Biochemist: The target is a bacterial Cupin 2 conserved barrel domain-containing protein: MQITRIFTGEDGQSHFEELEIPSTDLGPPRGEISSSVTSTSSFFRTTHTEGDDDVYDYHCAPQRQFVIHLSGSVEIEIGDGTTRRFGVGDILLADDTTGQGHISRGVETPRRQVFIVVPPDLDLESWRK

The starting design is a 68-residue minibinder: SQEEVMAEARRLARAYYRLKREYAPSREAREFFFRRKGTDQAMFALVRRILARHGIPEEYFYDVFPPV

Backbone model:
Amino acid sequence: MQITRIFTGEDGQSHFEELEIPSTDLGPPRGEISSSVTSTSSFFRTTHTEGDDDVYDYHCAPQRQFVIHLSGSVEIEIGDGTTRRFGVGDILLADDTTGQGHISRGVETPRRQVFIVVPPDLDLESWRK
Amino acid sequence: SQEEVMAEARRLARAYYRLKREYAPSREAREFFFRRKGTDQAMFALVRRILARHGIPEEYFYDVFPPV
Repeated sequence: MQITRIFTGEDGQSHFEELEIPSTDLGPPRGEISSSVTSTSSFFRTTHTEGDDDVYDYHCAPQRQFVIHLSGSVEIEIGDGTTRRFGVGDILLADDTTGQGHISRGVETPRRQVFIVVPPDLDLESWRK
Repeated sequence: SQEEVMAEARRLARAYYRLKREYAPSREAREFFFRRKGTDQAMFALVRRILARHGIPEEYFYDVFPPV
């Protein structure tokens, strides 16, 4: 299962990386299922803002969490000006809990999102390519 | 009141983020300033503690610090 992680490097800046949650191929008709990921809580958000009002200046992720769009999309900008867009079907692990953080800009709004909080000690080593 | 507490929390957060931006005008300055850990987490913990002290539900934390 492909995911994008945003994380804080040793330089205090956010960076993007691609990870893969290991999956087992169960074959037709079952398909592929990922390894289990422990979570602690989840919450949902619907934004009520449109256009230029759906912008949040530099901020950190408040905790390690998956961010999944049910509708809409966001553009995430990091300190060197790099941007990435996340919409329906994309899986973001928001993990830049320190440092400068990132800018969020709503692109397709309103956004409906689920946030799946993971433990602070979640081990990502098996997800590295 | 809850409204007054939330207004103060939002003002604190805006001042904090403004300070972060003003002290990082170059790549080298940003790397120096942001290598110091724990400042955002300390702010998150402070705001969460303020909300708990005043009996405000914890989801109002996200009115102050957006989840993404």

How does it sit?

Structural biologist: Its first two helices meet target loops around Asp11, Asp57 and Gln100, the other two cover target Pro62 and Gln63, and its tail reaches strands bearing target Val67 and Phe115. All structures and binding outcomes here are computed, not measured.

Biochemist: The first round is Q41L+V68W. Binder Gln41 hydrogen-bonds to the target's Thr97 backbone, and binder Val68 rests against target Val67 and Phe115. Would these mutations impair recognition?

Structural biologist: Yes, predicted recognition is impaired, and no reliable pose emerges. Leucine cannot make that bond, and tryptophan may be too bulky. The start remains our reference, the best design so far, on which each round builds.

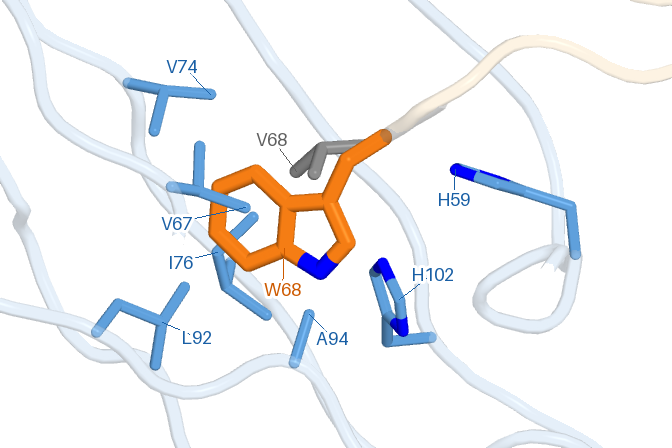
V68W near target Val67, Leu92 and His102, with the old side chain gray, the new one orange and target residues blue. Throughout, dashed lines are the polar contacts of just the one model drawn; the text follows the consensus of the predictions, so the two can differ.

Biochemist: Would Y62V+P66N mature affinity? Binder Tyr62 touches target Phe43 and hydrogen-bonds to Gln63; binder Pro66 lies against target Tyr56 and His59.

Structural biologist: No, predicted affinity erodes, and placement is uncertain. Valine lacks tyrosine's reach and hydroxyl, while asparagine may loosen the tail.

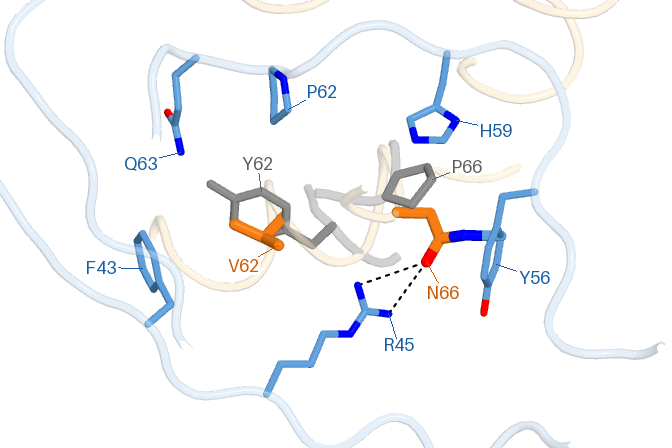
Y62V+P66N near target Phe43, Tyr56, His59 and Gln63.

Biochemist: Is R35M+Y62E an improvement? It replaces the same tyrosine and binder Arg35, which grazes target Glu10 and Asp11.

Structural biologist: No, a large predicted step backward, without a dependable pose. A carboxylate probably sits poorly beside target Phe43.

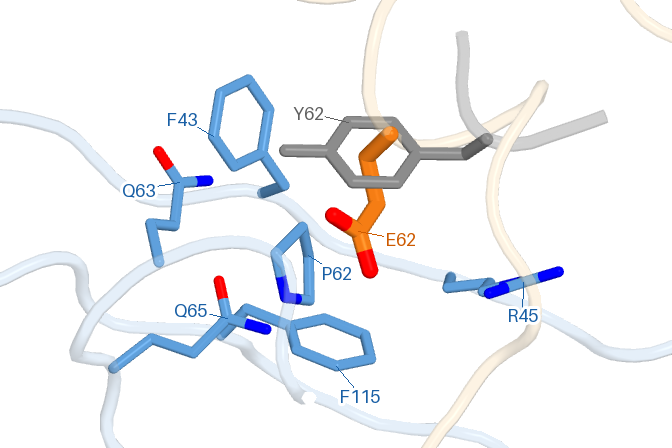
Y62E near target Phe43, Arg45 and Gln63.

Biochemist: Is complex formation favoured by F34N+Y62Q? Besides the tyrosine, it changes binder Phe34, which covers target Gly12, Gly99 and Gln100.

Structural biologist: It is disfavoured in the prediction, with no settled pose. Both rings disappear together, so their effects cannot be separated.

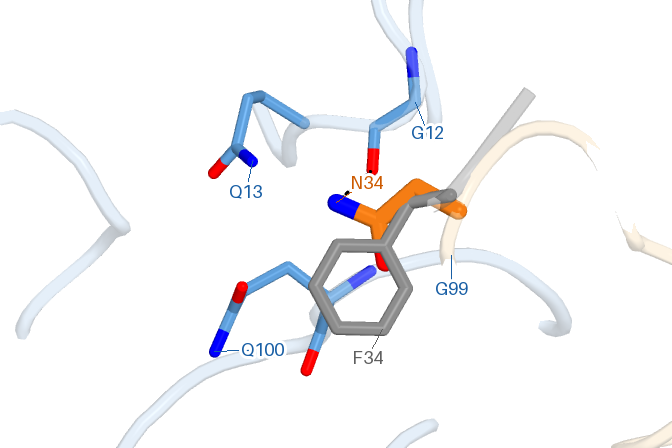
F34N near target Gly12, Gly99 and Gln100.

Biochemist: Binder Tyr17 leans on target His59, while binder Phe65 has no lasting partner. Y17I+F65V would impair recognition: true?

Structural biologist: Not true; predicted recognition stays steady, and the reference stands. Binder Ile17 just brushes target Asp57 and Tyr58, and binder Val65 remains unengaged. Neither ring seems essential.

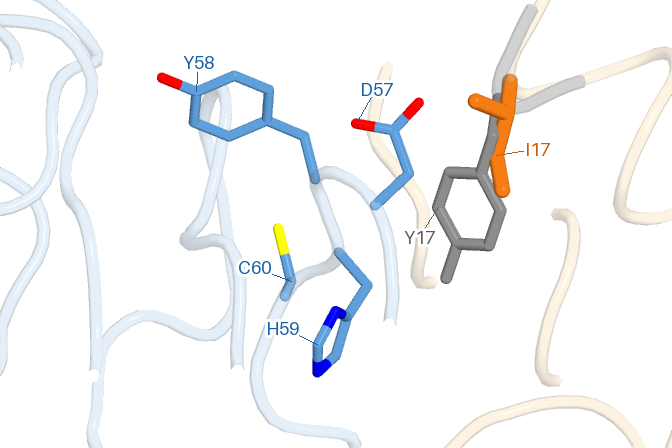
Y17I near target Asp57, Tyr58 and His59.

Biochemist: Would F34S+D40F mature affinity? It replaces the ring over those target glycines and binder Asp40, which touches target Cys60 from helix 3.

Structural biologist: No, predicted affinity erodes sharply, leaving no trustworthy pose. The new phenylalanine may crowd the target's Cys60 loop.

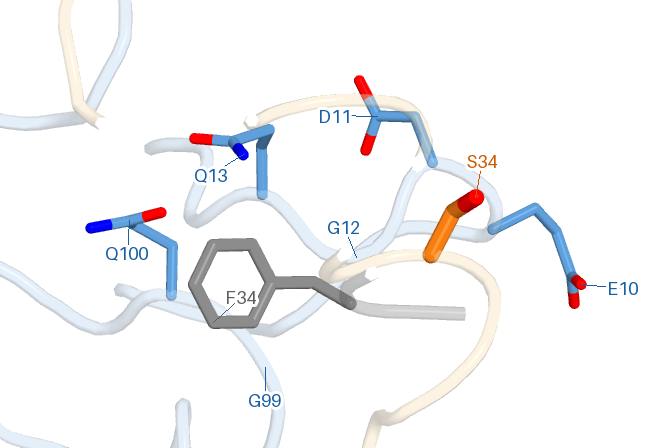
F34S near target Gly12, Gly99 and Gln100.

Biochemist: Does F32E+F34E improve on the reference? In binder helix 2, Phe32 has no regular partner, while Phe34 covers target Gly12, Gly99 and Gln100.

Structural biologist: Yes, a large predicted improvement, and the new reference. Binder Glu32 stays unengaged and Glu34 skims target Gly99. Binder Arg21 now packs against target Asp57, Arg27 against target Asp11, and Arg30 bonds to that aspartate's backbone. Exchanging bulky rings for acids may let this arginine-rich helix settle better.

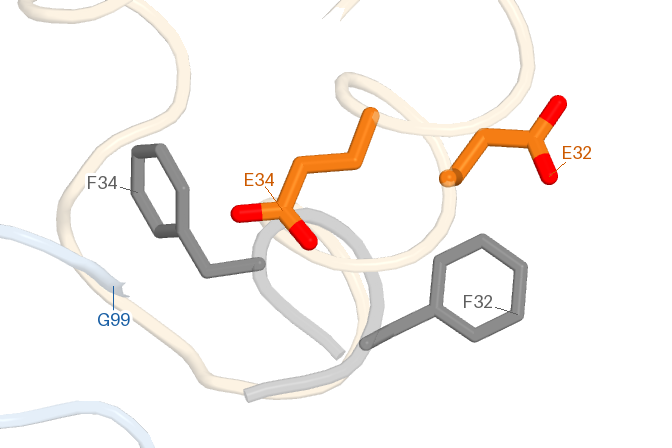
F32E+F34E with target Gly99.

Biochemist: Is complex formation favoured by P25G+L46R? Neither binder Pro25, in a loop, nor Leu46, in helix 3, consistently touches the target.

Structural biologist: Favoured, by prediction, so both carry forward. Neither new residue engages the target, and binder Arg27 loses its packing against target Asp11. The contacts don't explain the gain.

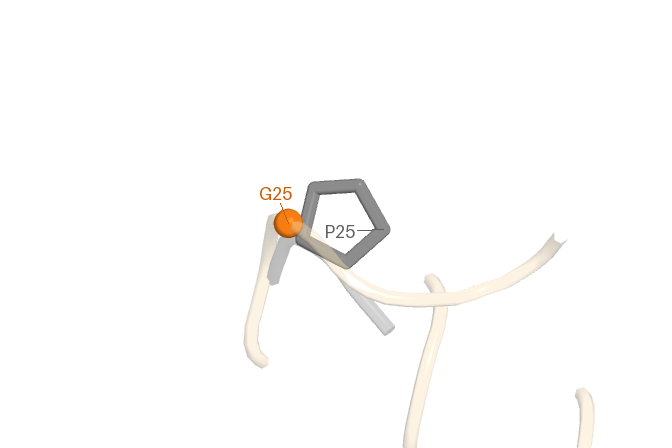
P25G, with no target residue close enough to draw.

Biochemist: Binder Arg30 bonds to the target's Asp11 backbone and touches its Gly12 and Gln100; binder Arg48 hydrogen-bonds to target Gln63. Would R30M+R48L impair recognition?

Structural biologist: Yes, severely in the prediction, with no credible pose. Neither hydrophobic side chain can donate those hydrogen bonds, a likely cause.

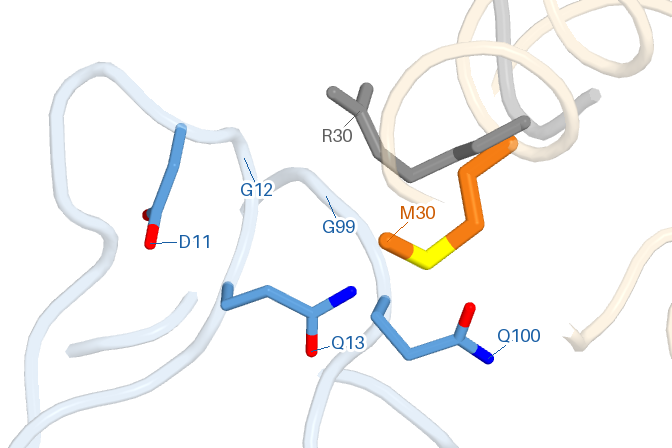
R30M near target Asp11, Gly12 and Gln100.

Biochemist: Would F44V+R48E mature affinity? Binder Phe44 rests on target Pro62, next to the glutamine that binder Arg48 holds.

Structural biologist: No, predicted affinity falls steeply. Binder Val44 still touches target Pro62, but Glu48 disengages. Binder Gln41 loses both its bonds to the target backbone, and binder Val68 trades a bond to target His59 for one to Arg111. Helix 3 probably loses its anchoring.

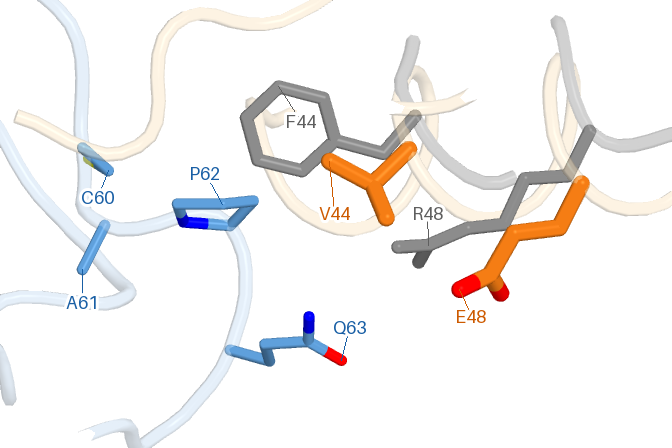
F44V+R48E near target Pro62 and Gln63.

Biochemist: Is R21K+D40S an improvement? Binder Arg21 forms a salt bridge with target Asp57 and touches Tyr58; binder Asp40 now hydrogen-bonds to the target's Cys60 backbone.

Structural biologist: No, a predicted step backward. Lysine keeps the bridge but leaves target Tyr58; serine touches target Cys60 without bonding. Binder Lys20 and Arg30 also lose contacts with target Gln100. Preserving the bridge seems insufficient.

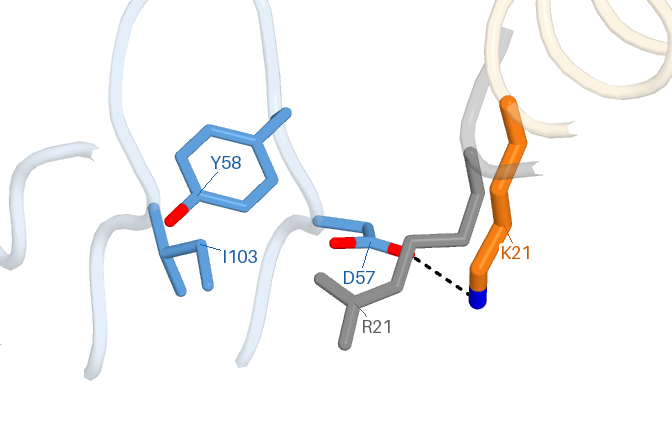
R21K near target Asp57 and Tyr58.

Biochemist: Does F61I+V68K favour complex formation? Binder Phe61 touches target Pro62. Binder Val68 nestles against target Val67 and Phe115, its backbone bonding to target His59 and Ser104.

Structural biologist: It is strongly disfavoured in the model. Isoleucine disengages; lysine keeps target Val67 but leaves Phe115, its backbone bonding to target Arg45 and Arg111 instead. Binder Pro67 loses its backbone bond to target Gln65. A charge probably suits this hydrophobic patch poorly.

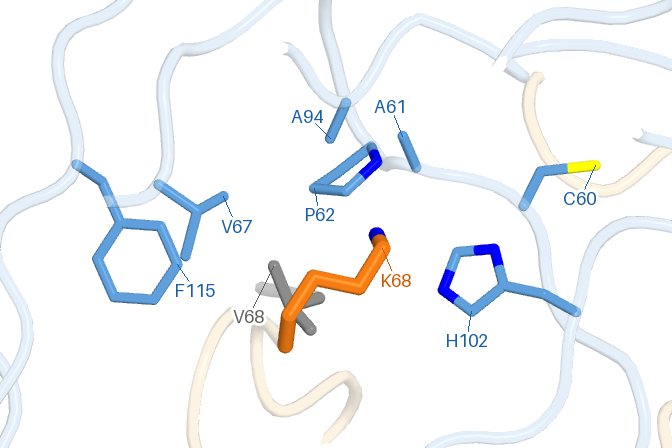
V68K near target Val67, His102 and Phe115.

Biochemist: D40A+P66N alters the binder's partners for target Cys60, Tyr56 and His59. It would impair recognition: true?

Structural biologist: True, predicted recognition suffers greatly. Alanine touches target Cys60 without bonding, while asparagine keeps target Tyr56 and bonds to Arg45 and His59. The pose shifts, and binder Lys20 and Arg30 leave target Gln100. The new bonds apparently cannot compensate.

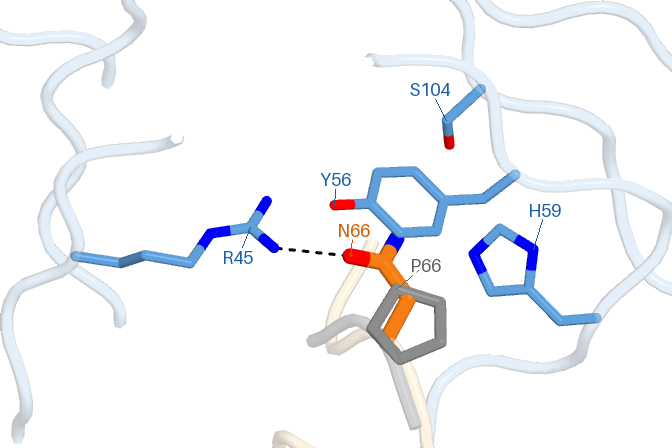
P66N near target Arg45, Tyr56 and His59.

Biochemist: Would E34D+Y62A mature affinity? Binder Glu34 hardly reaches target Gly99; binder Tyr62 engages target Phe43 and Gln63.

Structural biologist: No, predicted affinity drops heavily, and placement is unresolved. Losing tyrosine's ring and hydroxyl is the likelier cause, though it isn't isolated.

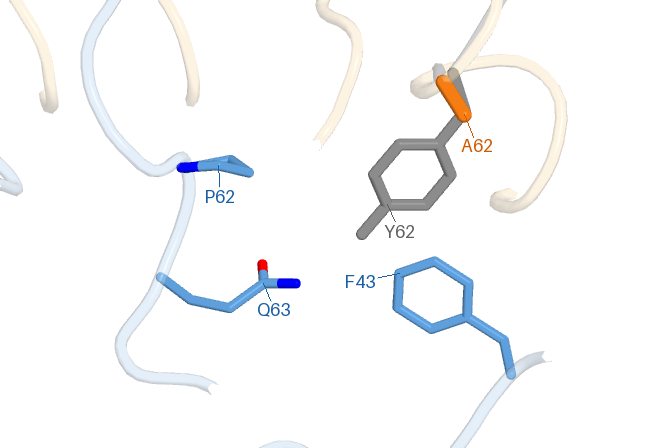
Y62A near target Phe43, Pro62 and Gln63.

Biochemist: Does K20T+P66V improve on the reference? Binder Lys20 bonds to the backbone of target Gly99 and Gln100; the proline meets target Tyr56 and His59.

Structural biologist: No, a major predicted setback, with no convincing pose. Threonine is probably too short for those bonds, and valine lacks proline's backbone constraint.

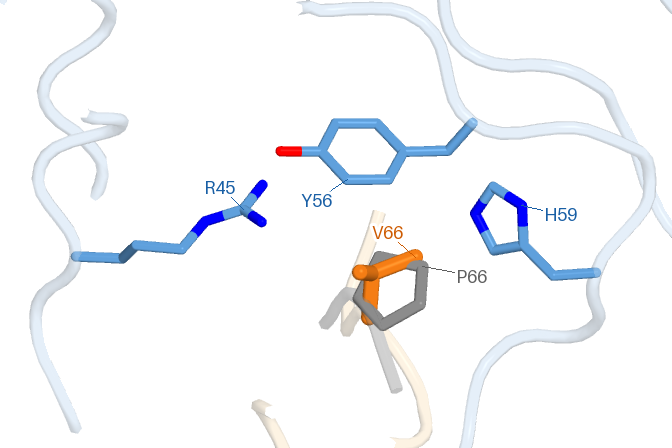
P66V near target Arg45, Tyr56 and His59.

Biochemist: Is complex formation favoured by D40R+F44E? These binder positions hold target Cys60 and Pro62.

Structural biologist: Heavily disfavoured, by prediction, and the pose is uncertain. Arginine may crowd the loop, while glutamate offers the target's proline no aromatic face.

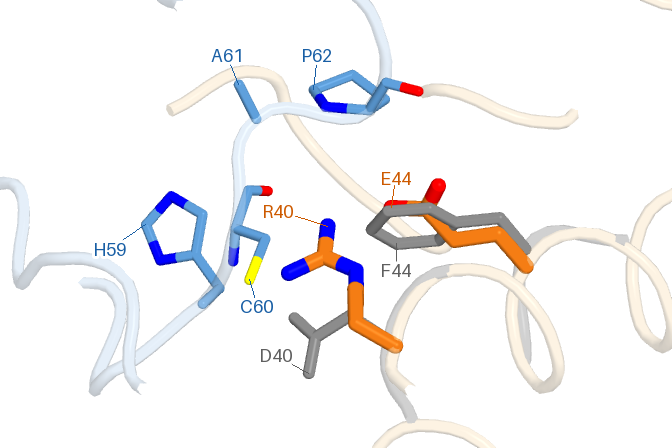
D40R+F44E near target Cys60, Ala61 and Pro62.

Biochemist: Would K20R+D40T impair recognition? Both binder residues bond to target backbone, lysine at Gly99 and Gln100, aspartate at Cys60.

Structural biologist: Yes, the predicted impairment is large. Arginine keeps lysine's contacts, but threonine only touches target Cys60. Although binder Tyr62 gains target Pro62, binder Arg30, Gln41 and Val68 lose contacts. Aspartate's missing bond is a plausible cause.

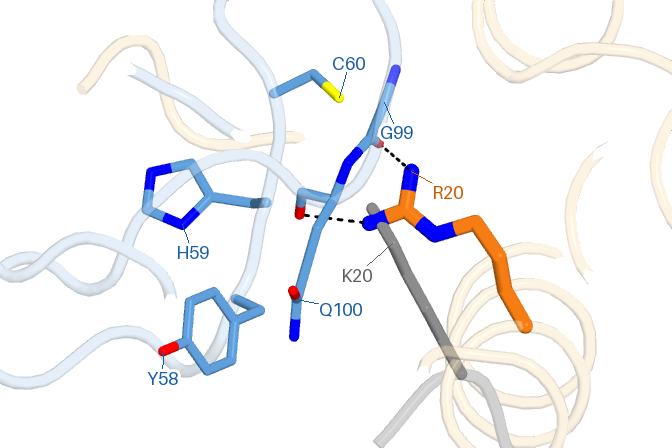
K20R near target Gly99 and Gln100.

Biochemist: Would R27N+M43L mature affinity? Binder Arg27 only brushes target Glu10 and Asp11, and binder Met43 has no stable target partner.

Structural biologist: Yes, predicted affinity matures, making this the reference. Binder Asn27 hydrogen-bonds to target Gln13 and the Asp11 backbone, which binder Arg30 releases. Binder Ala24 gains target Tyr58, while Leu43 stays unengaged. The short amide may fit this turn better, though leucine could help indirectly.

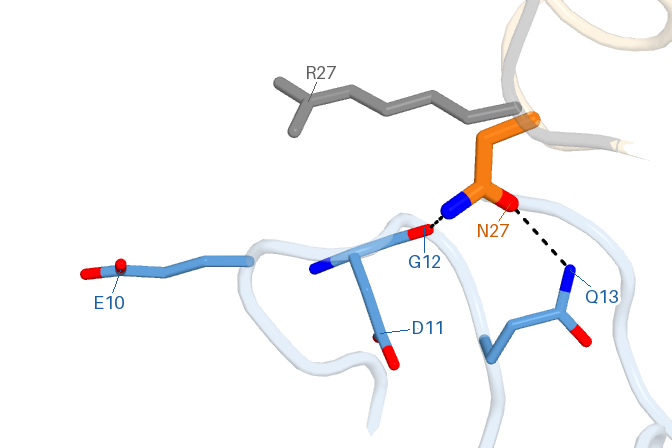
R27N near target Asp11 and Gln13.

Biochemist: Is R30K+F61L an improvement? Binder Arg30 now lies across target Gly12, Gly99 and Gln100, and binder Phe61 against target Pro62.

Structural biologist: No, a large predicted step backward. Lysine bonds to the target's Asp11 backbone but packs only against its Gly12. Leucine disengages, and binder Ala24 leaves target Tyr58. Broad, flat side chains seem to fit better here.

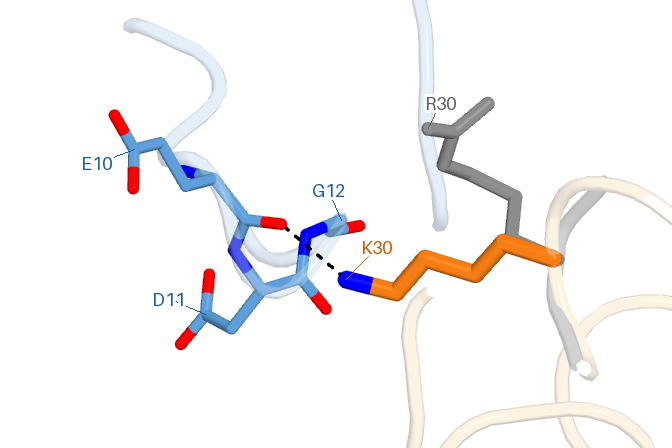
R30K near target Glu10, Asp11 and Gly12.

Biochemist: Which design is best overall?

Structural biologist: The one carrying P25G+R27N+F32E+F34E+M43L+L46R, with a confidently modelled interface and far better predicted binding than the start: SQEEVMAEARRLARAYYRLKREYAGSNEAREEFERRKGTDQALFARVRRILARHGIPEEYFYDVFPPV

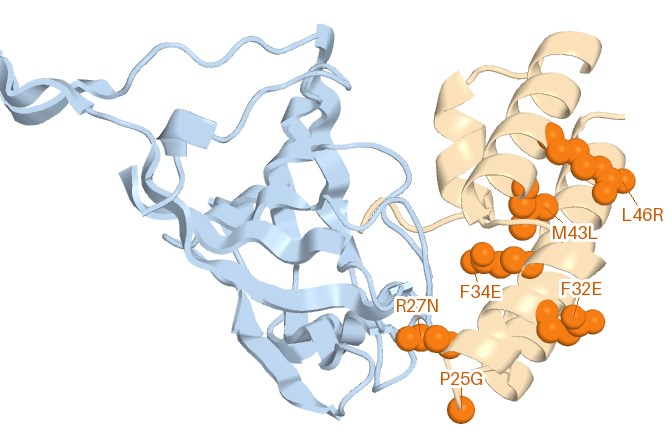
The final complex, target pale blue and binder pale orange, with side chains that differ from the start as orange spheres.

Biochemist: What does this target want from a binder?

Structural biologist: Mutations come in pairs here, so individual roles are inferred. The predictions favour polar binder side chains that reach the target's loop backbones: Lys20 to Gly99 and Gln100, Asn27 to Asp11, Asp40 to Cys60, and Gln41 to Ala61 and Thr97. They favour binder arginines at 21, 30 and 48, against target Asp57, Gln100 and Gln63 respectively.

For packing, they favour binder Phe44 and Phe61 around target Pro62, binder Tyr62 between target Phe43 and Gln63, and a compact, nonpolar tail of Pro66, Pro67 and Val68. Glutamates at binder positions 32 and 34 together fare better than phenylalanines. The predictions argue against replacing binder Asp40, removing the rings at 44, 61 and 62, or putting bulk or a charged side chain at the tail's tip.